# Mutating a helical minibinder against an archaeal DUF3387 protein

The target, a DUF3387 domain-containing protein from a Candidatus Bathyarchaeota archaeon: MKTEEAYRELQQIVTEINEIQRRRKELSDRELSIILPLERAFGKSMQIIESAKNLVSELEKENLLFPGWNQKTDAIKRVGLKVRALIRKIRGLTFEDREQLYKEIIDNLTKVG

The starting 75-residue minibinder: SSLFDRNSAANELLRDDYYDNARRAARIAEEFHARGNRRVVDIALDLLAEIAEYAGLTPEQRARFERIIREIRAS

The two are predicted to dock like this:
């Protein structure tokens, strides 16, 4: 690696950390639970952010994220159906990719509550 | 205490991103330490030390990066 490339890479790392800090201020934990797995799979886009916000809004309006939902198997399954509906809209994924994405999102949502 | 909960839960969601940042900074520090470029090493280690304080890393990940920092600074 050239010295100039190292300085650029170090600056890129700082930029990435600053963006992470900004997102923690601007997005809810529930939104990040969905956004982060999608971005790791597909890269960043406003469509991903909008999709995550819409799903969280839907879950909350239907009272699927009531206090303690993440401790109840039936409640987790109902949230999971909504997550699978989001993933179903995504074209070009293998079965394994869909299952991994589902697991990551559900694990994140359950963890944040 | 939503801020406290966000610090614990959100940090775990972001662990992979911070680990990737730390790994990249550590790699630069190790390469330029071997080449004797102190200025690049110092910048990379300062950044790595900042990331290693992030609560989302596992104790094992943090210990690894803290060891790298100590070994390079001691040599």
């Amino acid at each position: 690696m050239k010295t100039e490339e190292a300085y650029r890479e170090l600056q890129q790392i700082v930029t990435e950390i600053n963006e992470i800090q900004r997102r923690r201020k601007e997005l809810s934990d529930r939104e990040l639970s969905i956004i982060l797995p999608l971005e790791r799979a597909f890269g960043k886009s406003m469509q991903i952010i909008e999709s995550a916000k819409n799903l969280v809004s839907e879950l909350e309006k239907e009272n699927l994220l009531f206090p303690g939902w993440n401790q109840k198997t039936d409640a987790i399954k109902r949230v999971g159906l909504k997550v699978r509906a989001l993933i179903r809209k995504i074209r070009g994924l293998t079965f394994e990719d869909r299952e991994q994405l589902y697991k990551e999102i559900i694990d994140n949502l359950t963890k944040v509550g | 205490s939503s801020l406290f909960d966000r610090n614990s839960a959100a940090n775990e969601l972001l662990r992979d991103d911070y680990y990737d940042n730390a790994r990249r900074a550590a790699r630069i520090a190790e390469e330029f330490h071997a080449r004797g470029n102190r200025r690049v090493v110092d910048i990379a280690l300062d950044l790595l030390a900042e990331i290693a304080e992030y609560a989302g890393l596992t104790p094992e990940q943090r210990a690894r990066f803290e060891r790298i920092i100590r070994e390079i600074r001691a040599s």

The site is a mostly helical face of the target, with a hydrophobic strip (Leu10, Ile13, Val14, Ile17, Ile20) bordered by charged Glu9, Glu16 and Arg24. The binder's first helix runs along it, from the target's Met1 to a patch around Leu32 and Val112, and its second helix covers the target's Tyr7 through Ile17.

All structures and effects here are a model's predictions, plausible but untested by experiment. Each mutant is compared with the parent sequence, meaning the best design so far.

## A10V and R24L

With A10V and R24L, the mutant ranks far worse and cannot be placed reliably. In the parent sequence, the binder's Arg24 forms salt bridges with the target's Glu9 and Glu16 and lies against Ile13. Leucine cannot pair with those acids, a likely cost, though Val10 may contribute.

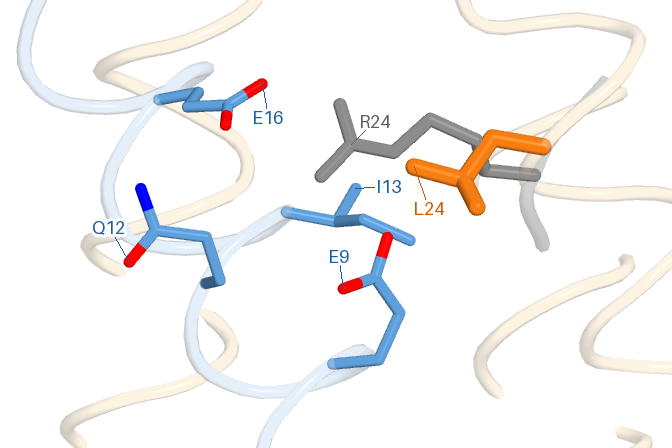
R24L overlaid on the parent pose near target Glu9, Gln12, Ile13 and Glu16, with the old side chain gray, the new one orange and target residues blue. Dashes in these pictures mark polar contacts in a single prediction; the text follows the consensus of the predictions, so the two can differ.

## R24T and Y54E

R24T with Y54E is predicted to diminish binding. Short, neutral Thr24 makes no lasting contact, and the binder docks differently, with Glu54 pairing with the target's Lys44. That new salt bridge apparently does not replace the arginine's.

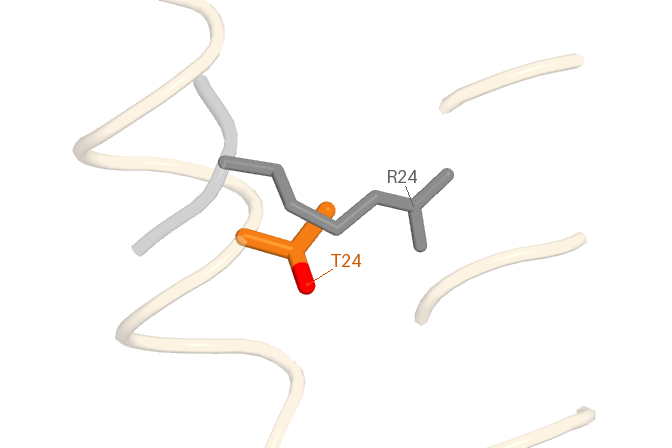
R24T with the old binder overlaid on the new pose, where no target residue is near enough to draw.

## L13K and R39Y

Predicted binding is weaker with L13K and R39Y. The binder's Leu13 sits among the target's Leu32, Ser33, Asn108 and Val112, a partly greasy patch that probably suits a charge poorly. Lys13 instead meets the target's Gln47 in a shifted pose, giving up the binder's hold on Lys111 and Val112, although Tyr39 settles against target Tyr7.

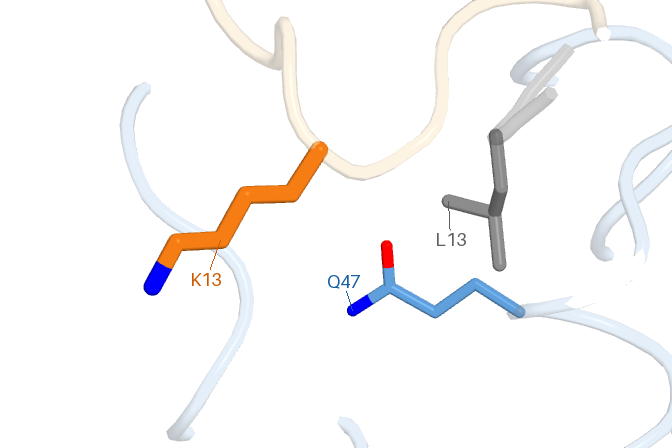
L13K beside target Gln47, with the old binder overlaid on the new pose.

## N11D and L13Y

The N11D and L13Y mutant ranks worse. Asp11 turns a hydrogen bond with the target's Arg24 into a salt bridge, but Tyr13 moves toward the target's Leu27, Ile35 and Glu39. Contacts with Lys111 and Val112 disappear, suggesting that the larger, polar ring does not fit leucine's seat.

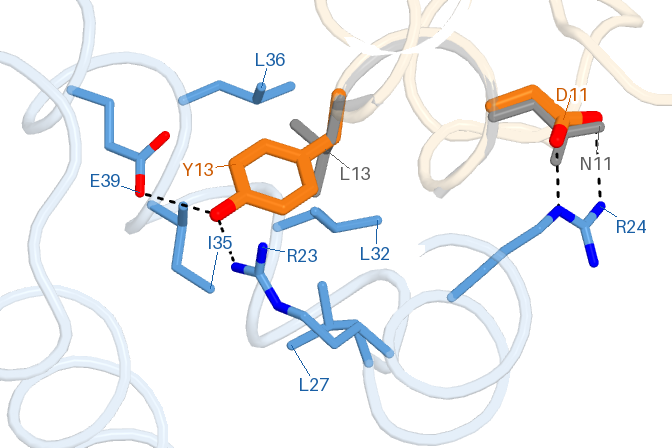
L13Y and N11D near target Arg24, Leu27, Leu32, Ile35 and Glu39, with the old binder overlaid on the new pose.

## R6D and A25Y

Together, R6D and A25Y are expected to hurt. Binder position 6 stays clear of the target, while Tyr25 covers the target's Leu10, Ile13 and Ile17, where alanine only grazed Ile13. The ring may crowd its neighbours, since the binder's Tyr18, Ala44 and Leu47 lose contacts with those same residues.

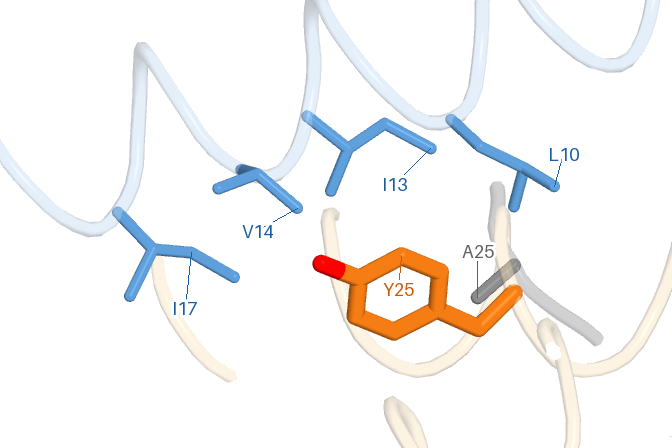
A25Y with target Leu10, Ile13, Val14 and Ile17.

## L14F and R24W

Combining L14F with R24W ranks far worse, and no dependable pose emerges. The binder's Leu14 had rested on the target's Ile20, Arg24 and Leu36, and phenylalanine keeps that hydrophobic character. Tryptophan removes the charge facing the target's Glu9 and Glu16, making it the likelier cause.

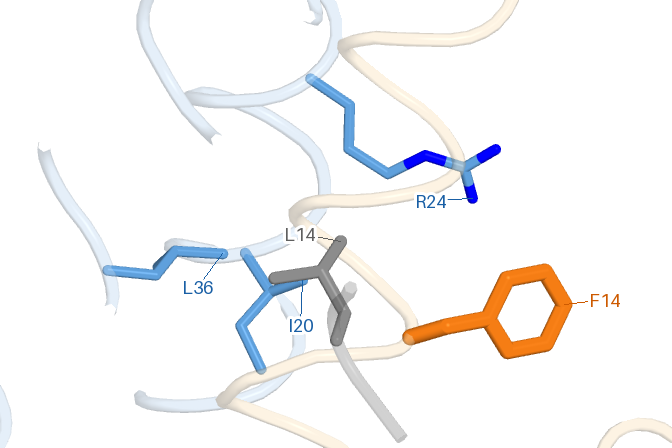
L14F overlaid on the parent pose beside target Ile20, Arg24 and Leu36.

## L13Y and Y18F

L13Y paired with Y18F gives weaker predicted binding. Phe18 still lies on the target's Ile17 and Ile20, but has no hydroxyl to bond with Gln21. The pose shifts, and Tyr13 again leaves the Val112 patch, this time for the target's Ser51 and Lys89.

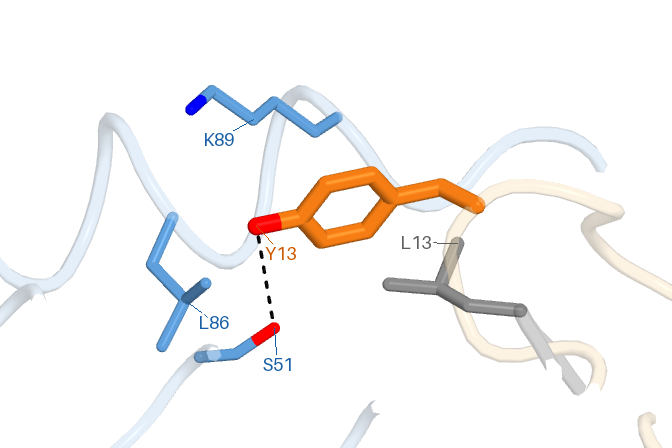
L13Y near target Ser51, Leu86 and Lys89, with the old binder overlaid on the new pose.

## R24N and Y54T

R24N and Y54T are predicted to diminish binding sharply, leaving the placement uncertain. The binder's Tyr54 had no stable contact to lose, so suspicion falls on position 24. Asparagine is polar, but lacks the reach and charge to span the target's Glu9 and Glu16.

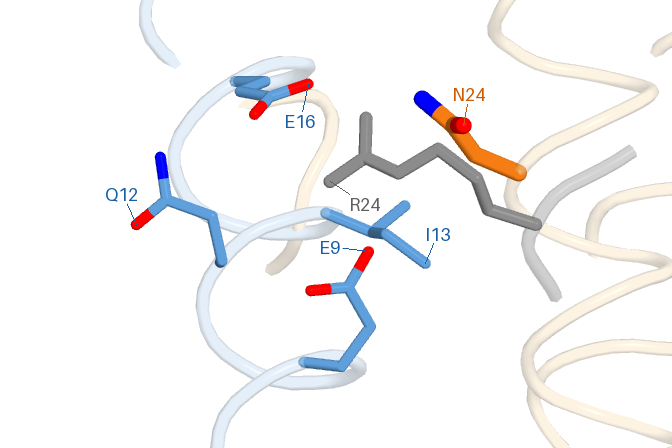
R24N overlaid on the parent pose near target Glu9, Gln12, Ile13 and Glu16.

## R24V and I43V

The mutant carrying R24V and I43V ranks far worse, with no trustworthy complex. Valine cannot form the salt bridges at binder position 24, and at 43 it shortens a side chain resting on the target's Tyr7 and Leu10. Either could matter, though every mutant lacking this arginine has lost ground.

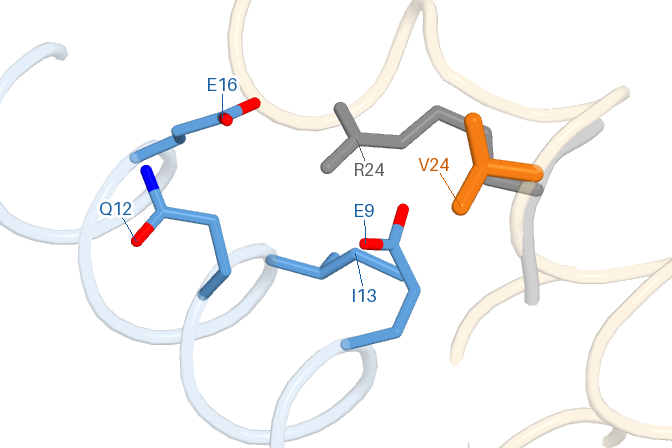
R24V overlaid on the parent pose near target Glu9, Gln12, Ile13 and Glu16.

## N7D and N11K

N7D and N11K leave the ranking about the same. Lys11 gives up asparagine's hydrogen bond to the target's Arg24, while Asp7, in a binder loop, gains a salt bridge to it. The changes may cancel, and the parent sequence stays.

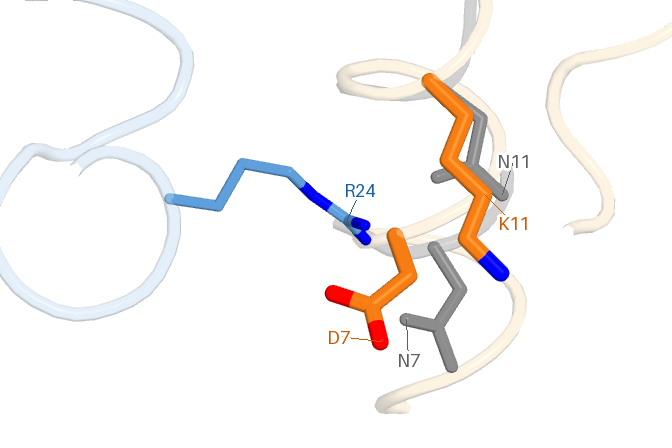
N11K and N7D around target Arg24.

## L14F and F32V

Predicted binding is much weaker with L14F and F32V, and the model finds no convincing pose. The binder's Phe32 had covered the target's Met1, Thr3 and Ala6. Valine is much smaller and less suited to a helix, so it may release this end of the interface, although Phe14's share cannot be separated.

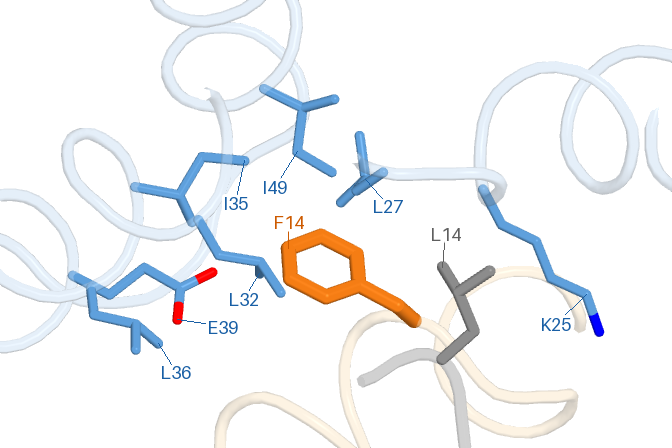
L14F with target Lys25, Leu27, Leu32, Ile35, Leu36, Glu39 and Ile49.

## R39F and Y54D

R39F with Y54D makes little predicted difference and is not kept. Phe39, like arginine, only brushes the target's Tyr7. Asp54 adds a hydrogen bond to the target's Gln21 and a salt bridge to its Arg24, but such edge pairings compete with water and may be worth little.

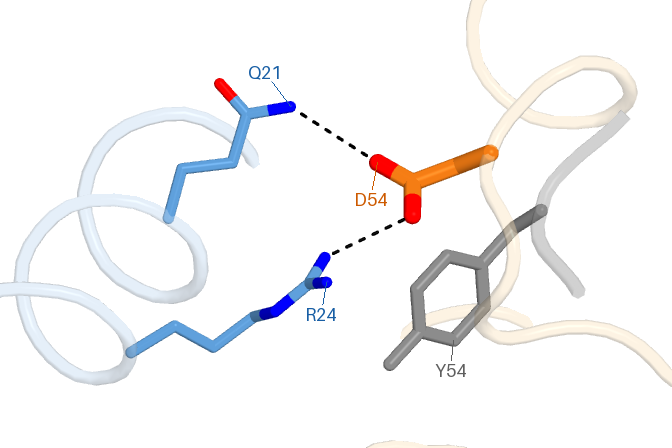
Y54D with target Gln21 and Arg24.

## N21L and V40I

The N21L and V40I mutant ranks better and becomes the parent sequence. Leu21 trades asparagine's hydrogen bond with the target's Glu16 for nonpolar packing against that residue and Ile13, though it no longer meets Ile17. Ile40 extends valine's contact with the target's Tyr7 to Thr3 and Ala6. Both modestly enlarge the hydrophobic face, and either could explain the gain.

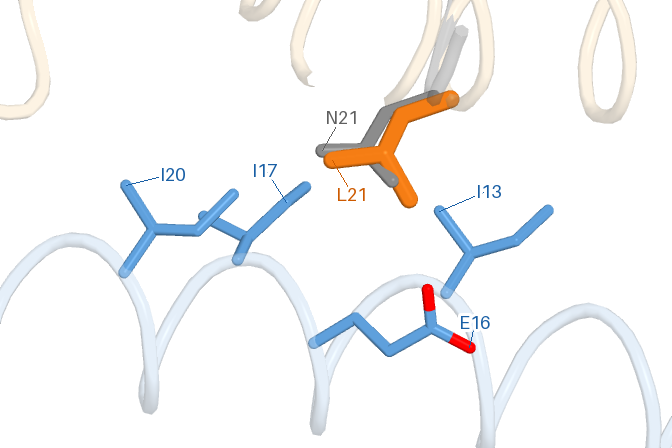
N21L with target Ile13, Glu16, Ile17 and Ile20.

## D5E and L14F

Adding D5E and L14F is predicted to boost binding, and both are carried into the parent sequence. Glu5 stays away from the target. Phe14 keeps leucine's contacts with the target's Arg24 and Leu36 and also reaches Ile20 and Leu32, while the binder's Tyr18 regains its hydrogen bond to Gln21. The ring probably fills this hollow better, which suggests that the earlier L14F mutants suffered from their partner mutations.

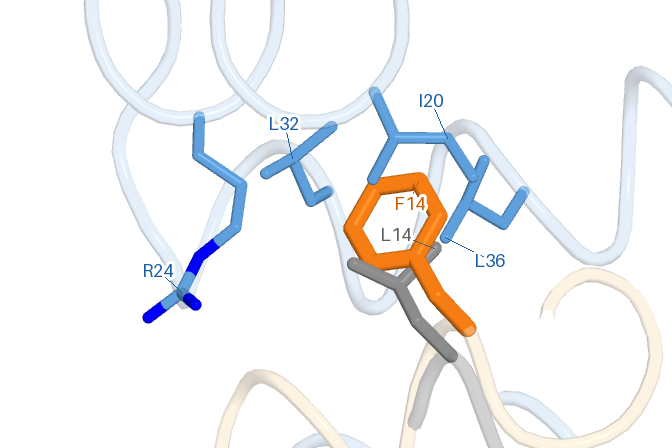
L14F with target Ile20, Arg24, Leu32 and Leu36.

## F14W and F32Y

With F14W and F32Y, the ranking barely moves, so the parent sequence is retained. Trp14 additionally reaches the target's Arg23, and Tyr32 hydrogen-bonds to the backbone of its Met1, Lys2 and Thr3. The binder's Tyr18 loses its bond to target Gln21, perhaps offsetting these additions.

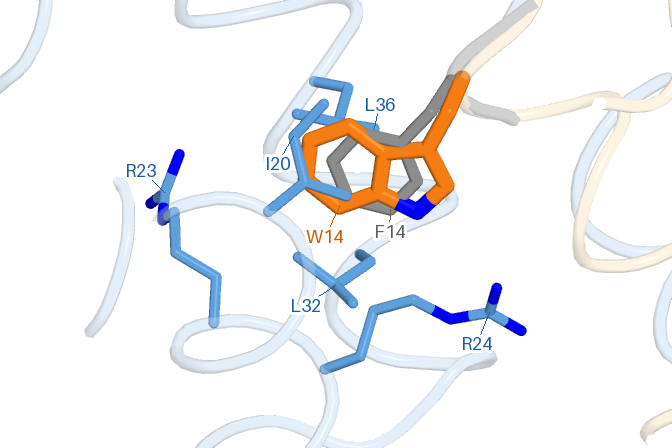
F14W with target Ile20, Arg23, Arg24, Leu32 and Leu36.

## D17G and E31V

D17G and E31V are expected to hurt. The binder's Asp17 hardly met the target's Ile20, but glycine tends to loosen a helix. Val31 also drops glutamate's hydrogen bond to the backbone of target Met1, so both mutations are plausible causes.

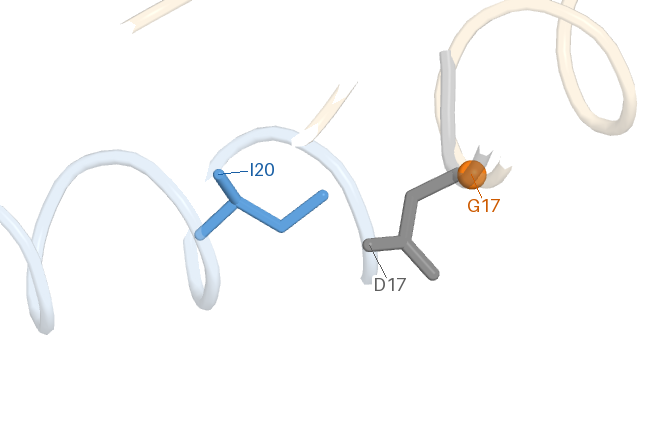
D17G beside target Ile20.

## L13F and I28L

The mutant with L13F and I28L ranks worse. Phe13 stays in the Val112 patch and adds the target's Ser33 and Leu36, while Leu28 adds Met1 and Ala6. Yet the binder's Phe32, Ile40 and Ile43 lose contact with the target's Met1, Ala6 and Tyr7, respectively. The new shapes may disturb neighbouring packing, but the contacts do not settle the cause.

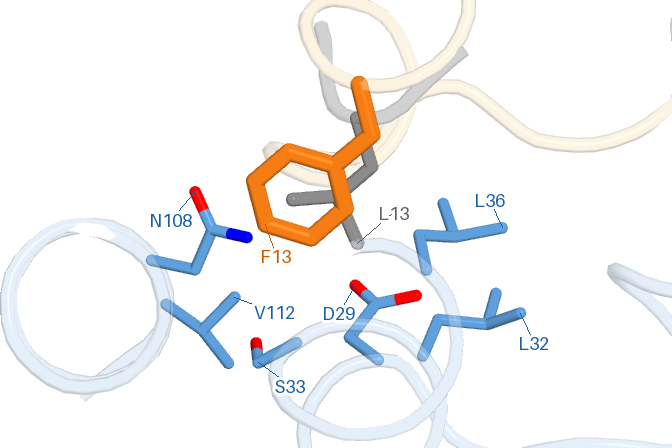
L13F with target Asp29, Leu32, Ser33, Leu36, Asn108 and Val112.

## The final design

The best design carries D5E, L14F, N21L and V40I. It ranks far better than the start, and its interface is predicted with confidence.

Its sequence: SSLFERNSAANELFRDDYYDLARRAARIAEEFHARGNRRIVDIALDLLAEIAEYAGLTPEQRARFERIIREIRAS

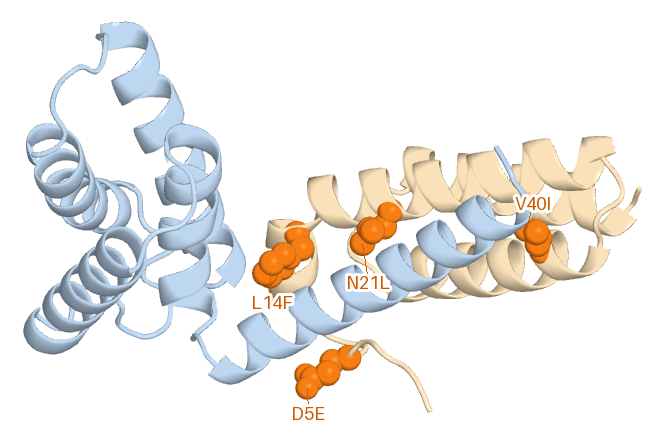
The final complex, with the target pale blue, the binder pale orange and side chains that differ from the start as orange spheres.

## What this target wants

The predictions favor a closely fitted hydrophobic face with arginine at binder position 24, between the target's Glu9 and Glu16. At one end, they favor the binder's Leu13 against the target's Leu32 and Val112, and an aromatic at 14 over Ile20 and Leu36. At the other, they favor an aromatic at 32 and Glu31 by the target's N-terminus.

In between, the preferred design uses medium aliphatic side chains at binder positions 21, 28, 40, 43, 47 and 51, with Tyr18 bonding to the target's Gln21. Extra salt bridges to the target's Arg24 bring no evident gain.

The predictions argue against replacing the binder's Arg24, putting charge or rings at 13, adding bulk at 25, shrinking 32, or placing glycine in the first helix. Because mutations came in pairs, these preferences are inferences, firmest for binder positions 24 and 13, where varied replacements all accompany a worse ranking.